Design review of a nanobody against a PsbP C-terminal domain-containing protein

The target is a PsbP C-terminal domain-containing protein from flowering plants (Mesangiospermae), and the sequence used may be a single domain of it. The site combines a face of beta strands with a neighbouring helical stretch, both mixing charged and hydrophobic side chains.

Target sequence: MSTRIGVRREAGILTTSSRVADNGRVYYQVEVNIKSYASSNELVAMPQEQKTRLEWDRHYLSVLGVENNQLYELRLQTPENVFLEEENDLRKVMDSFRVFKLSA

The starting binder was a 115-residue nanobody (VHH): QVQLVESGGALVQPGGSLRLSCAASGFTVSNKRARWYRQAPGKEREWVAGMSDDSSITSYEDSVKGRFTISRDDARNTVYLQMNSLKPEDTAVYYCNVYDGRSYWGQGTQVTVSS

Residues are numbered sequentially along each chain, with no antibody numbering scheme. All structures and binding effects here came from computation, not measurement. Each step mutated the binder and compared it with the reference, the leading design at that point, which was initially the starting nanobody.

Following R35S/G101N, the first step, predicted binding to the target was enhanced. R35 in CDR1 had formed salt bridges with target E31 and E87 but lay close to the positive target R91. Serine made no lasting contact, while binder framework Y37 gained a hydrogen bond to R91. In CDR3, N101 grazed target E10 and K35 as well as the A11 and G12 that glycine had brushed. Relief of charge repulsion may have outweighed the lost salt bridges, though neither mutation was tested alone. Both were carried forward.

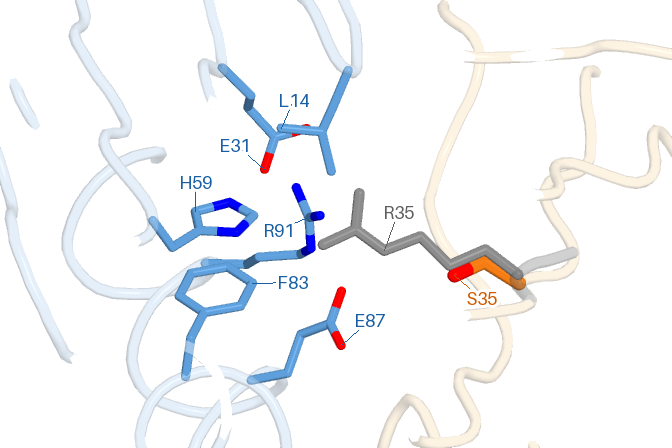
R35S near target E31, E87 and R91, with the old side chain in gray, the new one in orange and target residues in blue. The close-ups each come from a single predicted structure, whose polar contacts are dashed; the description keeps to bonds found in a majority of the models.

The I57V/N101F variant was predicted to bind the target far worse. In CDR2, valine rested against target L84 and E85 just as isoleucine had. F101 leaned on target E10 but lost asparagine's light contacts with A11, G12 and K35. These small changes did not explain so large a drop, and the reference stood.

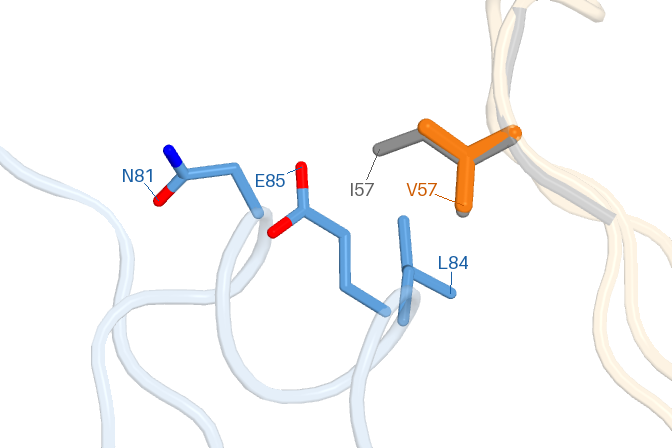
I57V beside target N81, L84 and E85.

The R33K/D100S variant was expected to lose much of its affinity. In the reference, R33 of CDR1 lay against target L14 and L84, hydrogen-bonded to H59 and paired with E80 and E87, despite the nearby R91. D100 in CDR3 had no lasting target contact. The variant could not be placed reliably, leaving it unclear which mutation did the harm, and it was dropped.

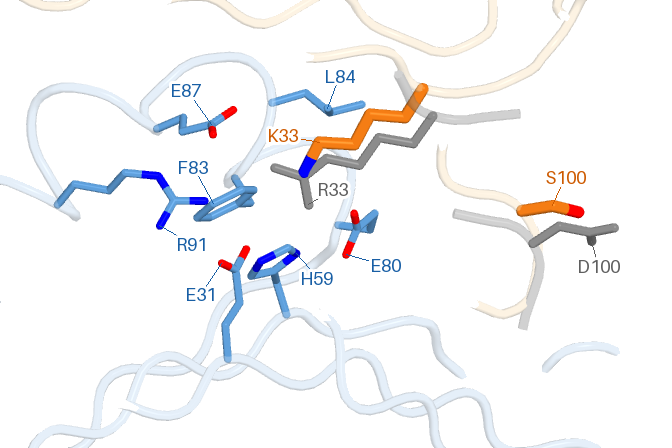
R33K/D100S, with target H59, E80, L84 and E87.

Relative to the reference, S52A/Y99Q probably bound far worse, according to the model. S52 in CDR2 had only grazed target L84, whereas Y99 in CDR3 covered target G12, L14 and N33 and hydrogen-bonded to N33. No dependable complex emerged. Glutamine can hydrogen-bond but lacks a broad ring to lay on the strands, making Y99Q the likelier cause. Neither mutation was kept.

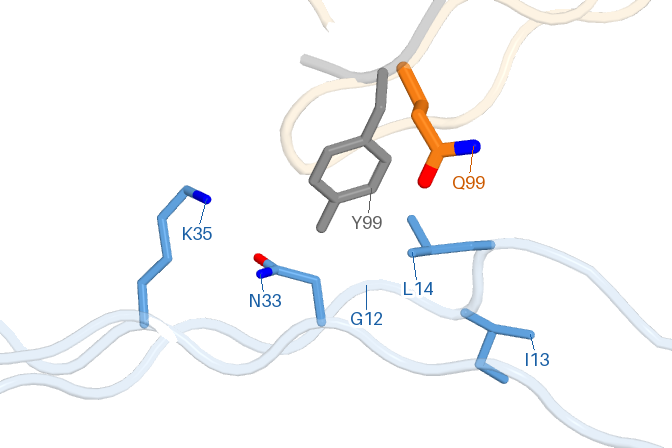
Y99Q near target G12, L14 and N33.

After S59A/Y99D, computed binding was greatly reduced. Alanine removed the hydroxyl with which S59 in CDR2 had bonded to the backbone of target L84, and D99 retained only tyrosine's contact with target L14. The nanobody adopted a different pose, with A59 against target Y37, T52 and R53, suggesting that the original anchoring had given way. The reference was unchanged.

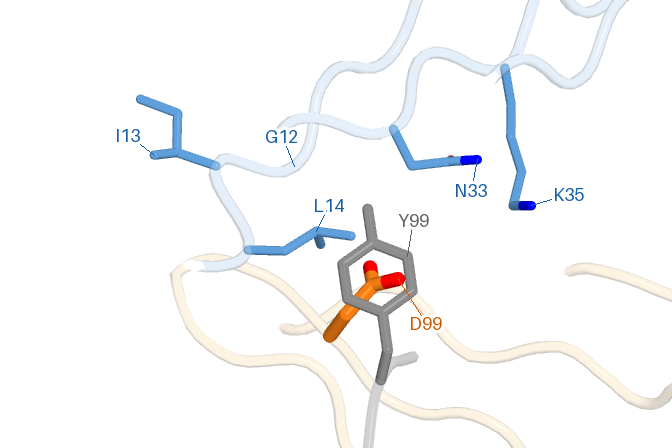
Y99D near target G12, L14 and N33.

The S52W/I57E variant bound the target far worse in the prediction, and its placement was uncertain. Both CDR2 residues had faced the helix, S52 lightly at target L84 and I57 at L84 and E85. Tryptophan may have been too bulky, and glutamate would have set a negative charge beside E85. The pair was discarded.

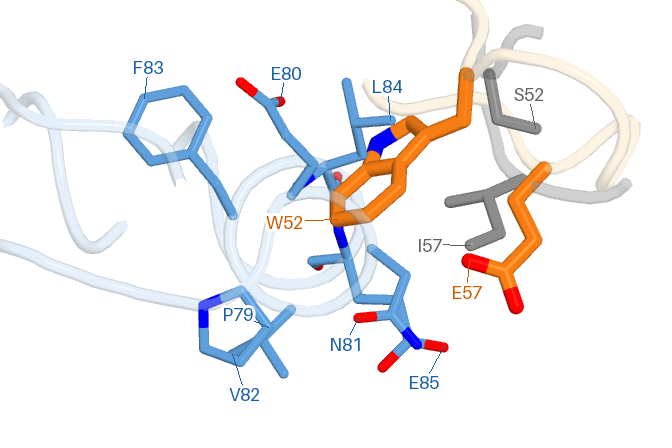
S52W/I57E laid onto the earlier design's pose, near target N81, L84 and E85.

The I57Y/N101F variant was predicted to suffer a large loss of affinity and was also set aside. Aromatic rings replaced binder I57, against target L84 and E85, and binder N101, at the edge of target E10, A11, G12 and K35. No trustworthy binding mode was found. N101F had now featured in two large losses, which cast suspicion on it, although position 57 changed both times.

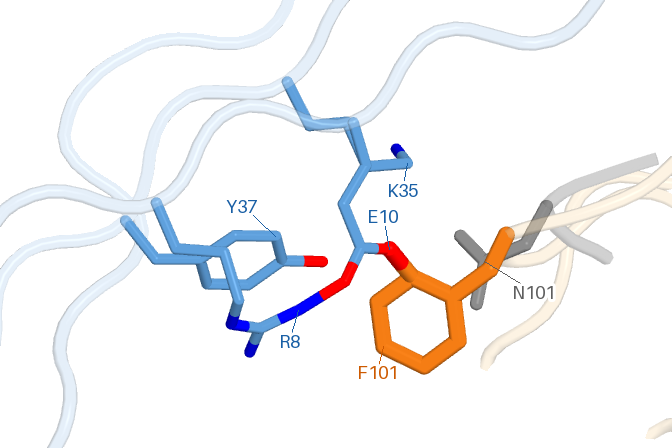
N101F near target R8, E10, K35 and Y37.

Relative to the reference, R33K/N101V was modelled as probably binding better. V101 settled against target E10, A11 and K35, and its backbone hydrogen-bonded to target N33, firming up what had been glancing contact. K33 gave up arginine's contacts with target L14, H59, L84 and E87 and moved clear of R91. It instead formed a salt bridge with target D57 and lay against E80, though near the positive K35.

The surroundings shifted too. Binder Y99 left target G12 and traded its hydrogen bond to N33 for bonds to H59 and E80, and framework R45 gained one to target T15. Binder D100 now paired with target K35, while sitting near the like-charged D57. The shorter lysine may have made room for Y99, but R33K had fared badly alongside D100S, so any benefit appeared to depend on context. This variant became the reference.

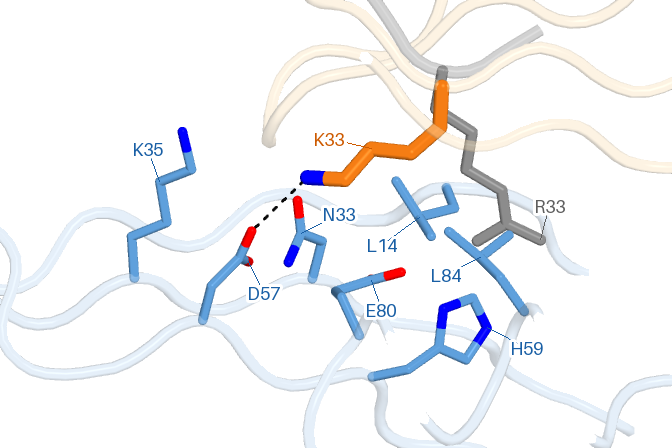
R33K among target K35, D57, H59 and E80.

With K33R/D100Y, predicted binding was sharply reduced. The mutations altered the binder side of the salt bridges from K33 to target D57 and from D100 to target K35, and no reliable complex was obtained. Arginine at 33 had served in earlier references, so replacing the acid with a bulky neutral ring was the more plausible cause. The reference was retained.

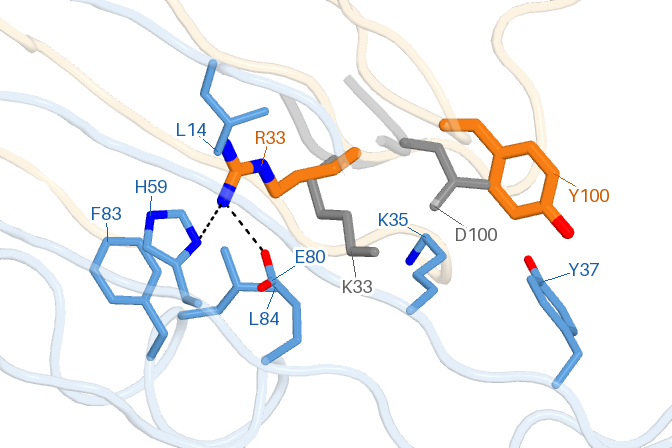
K33R/D100Y, with target K35, Y37, H59 and E80.

The D100S/V101Y variant was computed to bind far worse and was not kept. Serine could not reproduce the charge pairing of D100 with target K35, and tyrosine may have overfilled the space valine occupied against target E10, A11 and K35. With the variant's position unresolved, both explanations remained inferences.

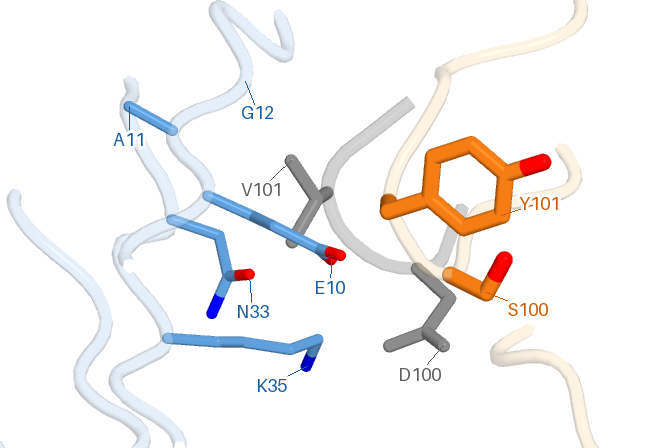
D100S/V101Y near target E10, A11, N33 and K35.

The S59L/Y99S variant was expected to lose affinity heavily. Leucine had no hydroxyl for the backbone of target L84. Serine at 99 was presumably too short to replace a tyrosine that lay across target L14, N33 and E80 and bonded to H59 and E80. The model found no convincing fit, and the reference stayed.

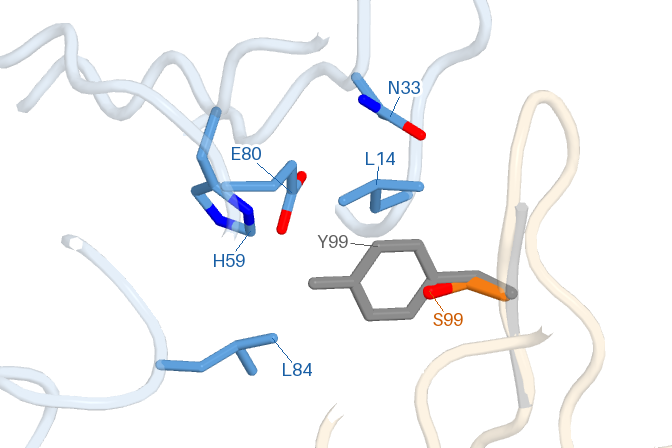
Y99S laid onto the earlier design's pose, near target L14, N33, H59 and E80.

Against the reference, Y99V/S103D was a far weaker binder by prediction and was dropped. Valine offered neither the reach nor the hydroxyl of Y99. S103 in CDR3 had nestled against target L14 and hydrogen-bonded to its backbone, a setting likely to disfavor a charged carboxylate. No secure placement was available to separate the two effects.

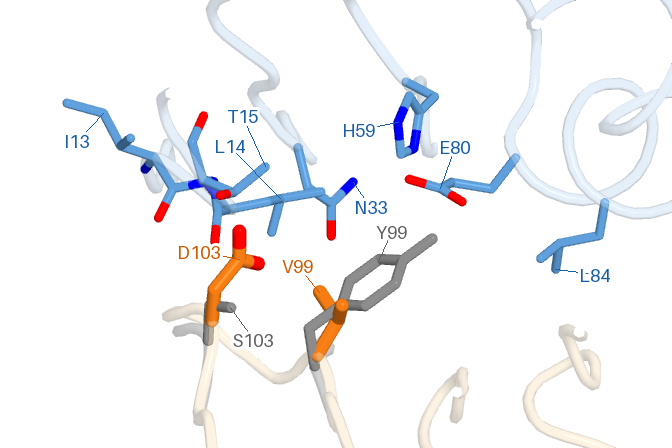
Y99V/S103D laid onto the earlier design's pose, near target L14, T15, H59 and E80.

Following S59T/S103D, modelled binding fell steeply, with no well-defined complex. S59 and S103 had bonded to the target backbone at L84 and L14 respectively. Threonine kept a hydroxyl, so aspartate was the more obvious suspect, although the extra methyl at 59 might also have interfered. Neither mutation went forward.

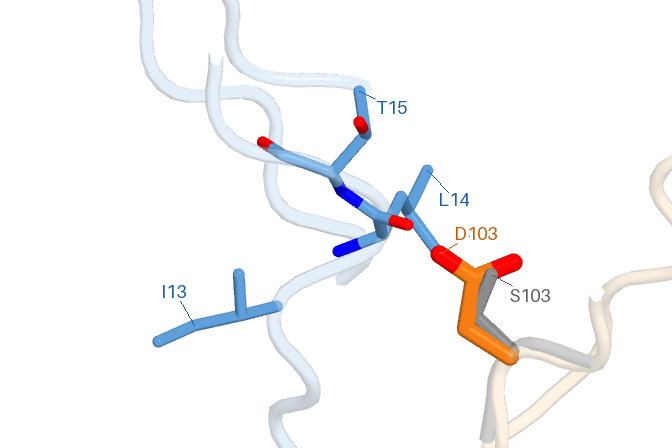
S103D laid onto the earlier design's pose, beside target I13, L14 and T15.

The Y99R/S103L variant was predicted to bind much more poorly and was discarded. Both original residues had touched target L14. Arginine might in principle have paired with target E80, but it lacked tyrosine's ring, and leucine added bulk while removing serine's hydroxyl. The variant's binding mode remained undetermined.

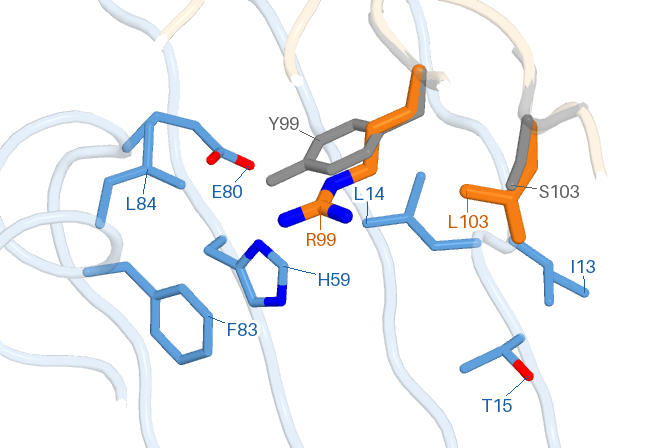
Y99R/S103L laid onto the earlier design's pose, near target L14, H59 and E80.

The D100A/V101Y variant lost a great deal of computed affinity and could not be positioned with any certainty. As with D100S/V101Y, it removed the partner of target K35 and put a large ring where valine had met target E10 and A11. Alanine did not rescue the combination, and the reference held.

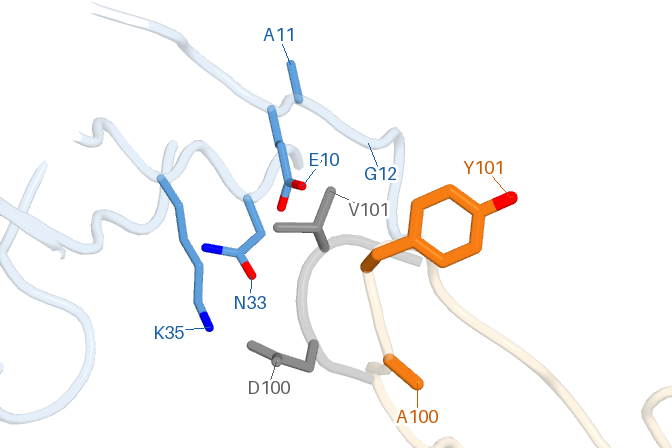
D100A/V101Y laid onto the earlier design's pose, near target E10, A11 and K35.

Relative to the reference, I57M/S103D probably bound far worse, as modelled, and gave no credible complex. Flexible methionine replaced the branched isoleucine lying along target N81, L84 and E85, and aspartate again replaced the serine at target L14. S103D had accompanied large losses with three different partners, which implicated it without clearing I57M. The pair was not kept.

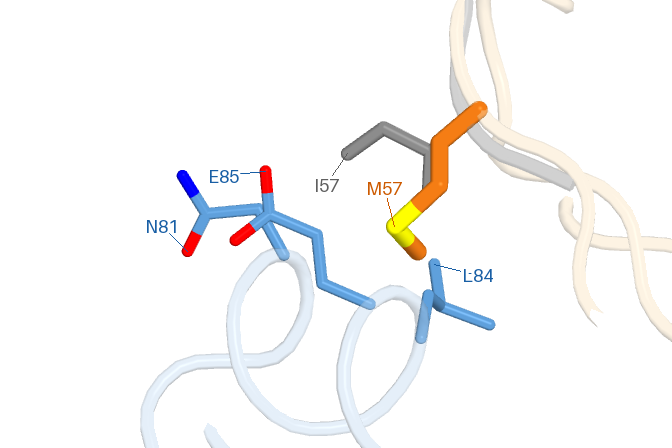
I57M laid onto the earlier design's pose, beside target N81, L84 and E85.

The best design overall came from the R33K/N101V step and differed from the start by R33K/R35S/G101V. It was predicted to bind far better than the starting nanobody, with a confidently modelled interface.

Final sequence: QVQLVESGGALVQPGGSLRLSCAASGFTVSNKKASWYRQAPGKEREWVAGMSDDSSITSYEDSVKGRFTISRDDARNTVYLQMNSLKPEDTAVYYCNVYDVRSYWGQGTQVTVSS

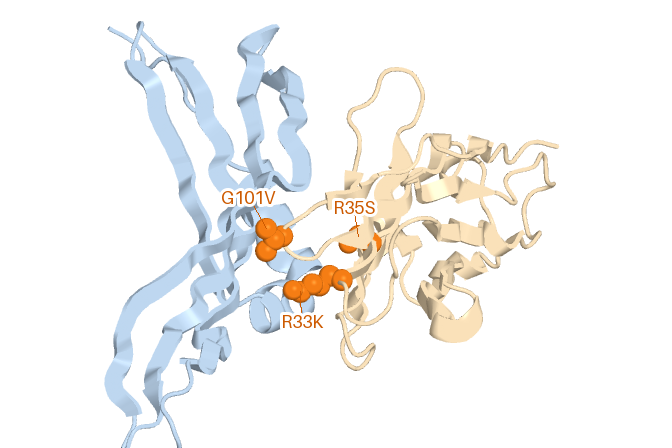
The final complex, with the target in pale blue, the binder in pale orange and side chains that differ from the start as orange spheres.

For this target, the predictions favor a binder that spans the strands and the helix. On the strands, they favor tyrosine at binder 99, covering target L14 and bonding to H59 and E80, serine at 103 for the L14 backbone, and compact valine at 101. Binder K33 and D100 complement the neighbouring target charges D57 and K35. On the helix, they favor branched, hydrophobic isoleucine at 57, serine at 59 for the L84 backbone, and a small neutral residue at 35, near target R91.

The framework also carried the modelled interface, though it was never mutated. Binder W47 lay against target E87, N88 and R91, Y37 bonded to R91, and D62 engaged N88 and K92. Binder E44 met target R19, while R45 and W105 met T15.

The predictions argue against replacing binder Y99, removing the acid at 100, putting an aromatic ring at 101, or altering I57, S59 or S103. Every mutation was made as part of a pair, so these preferences rest on recurring patterns and modelled contacts, with no single substitution isolated.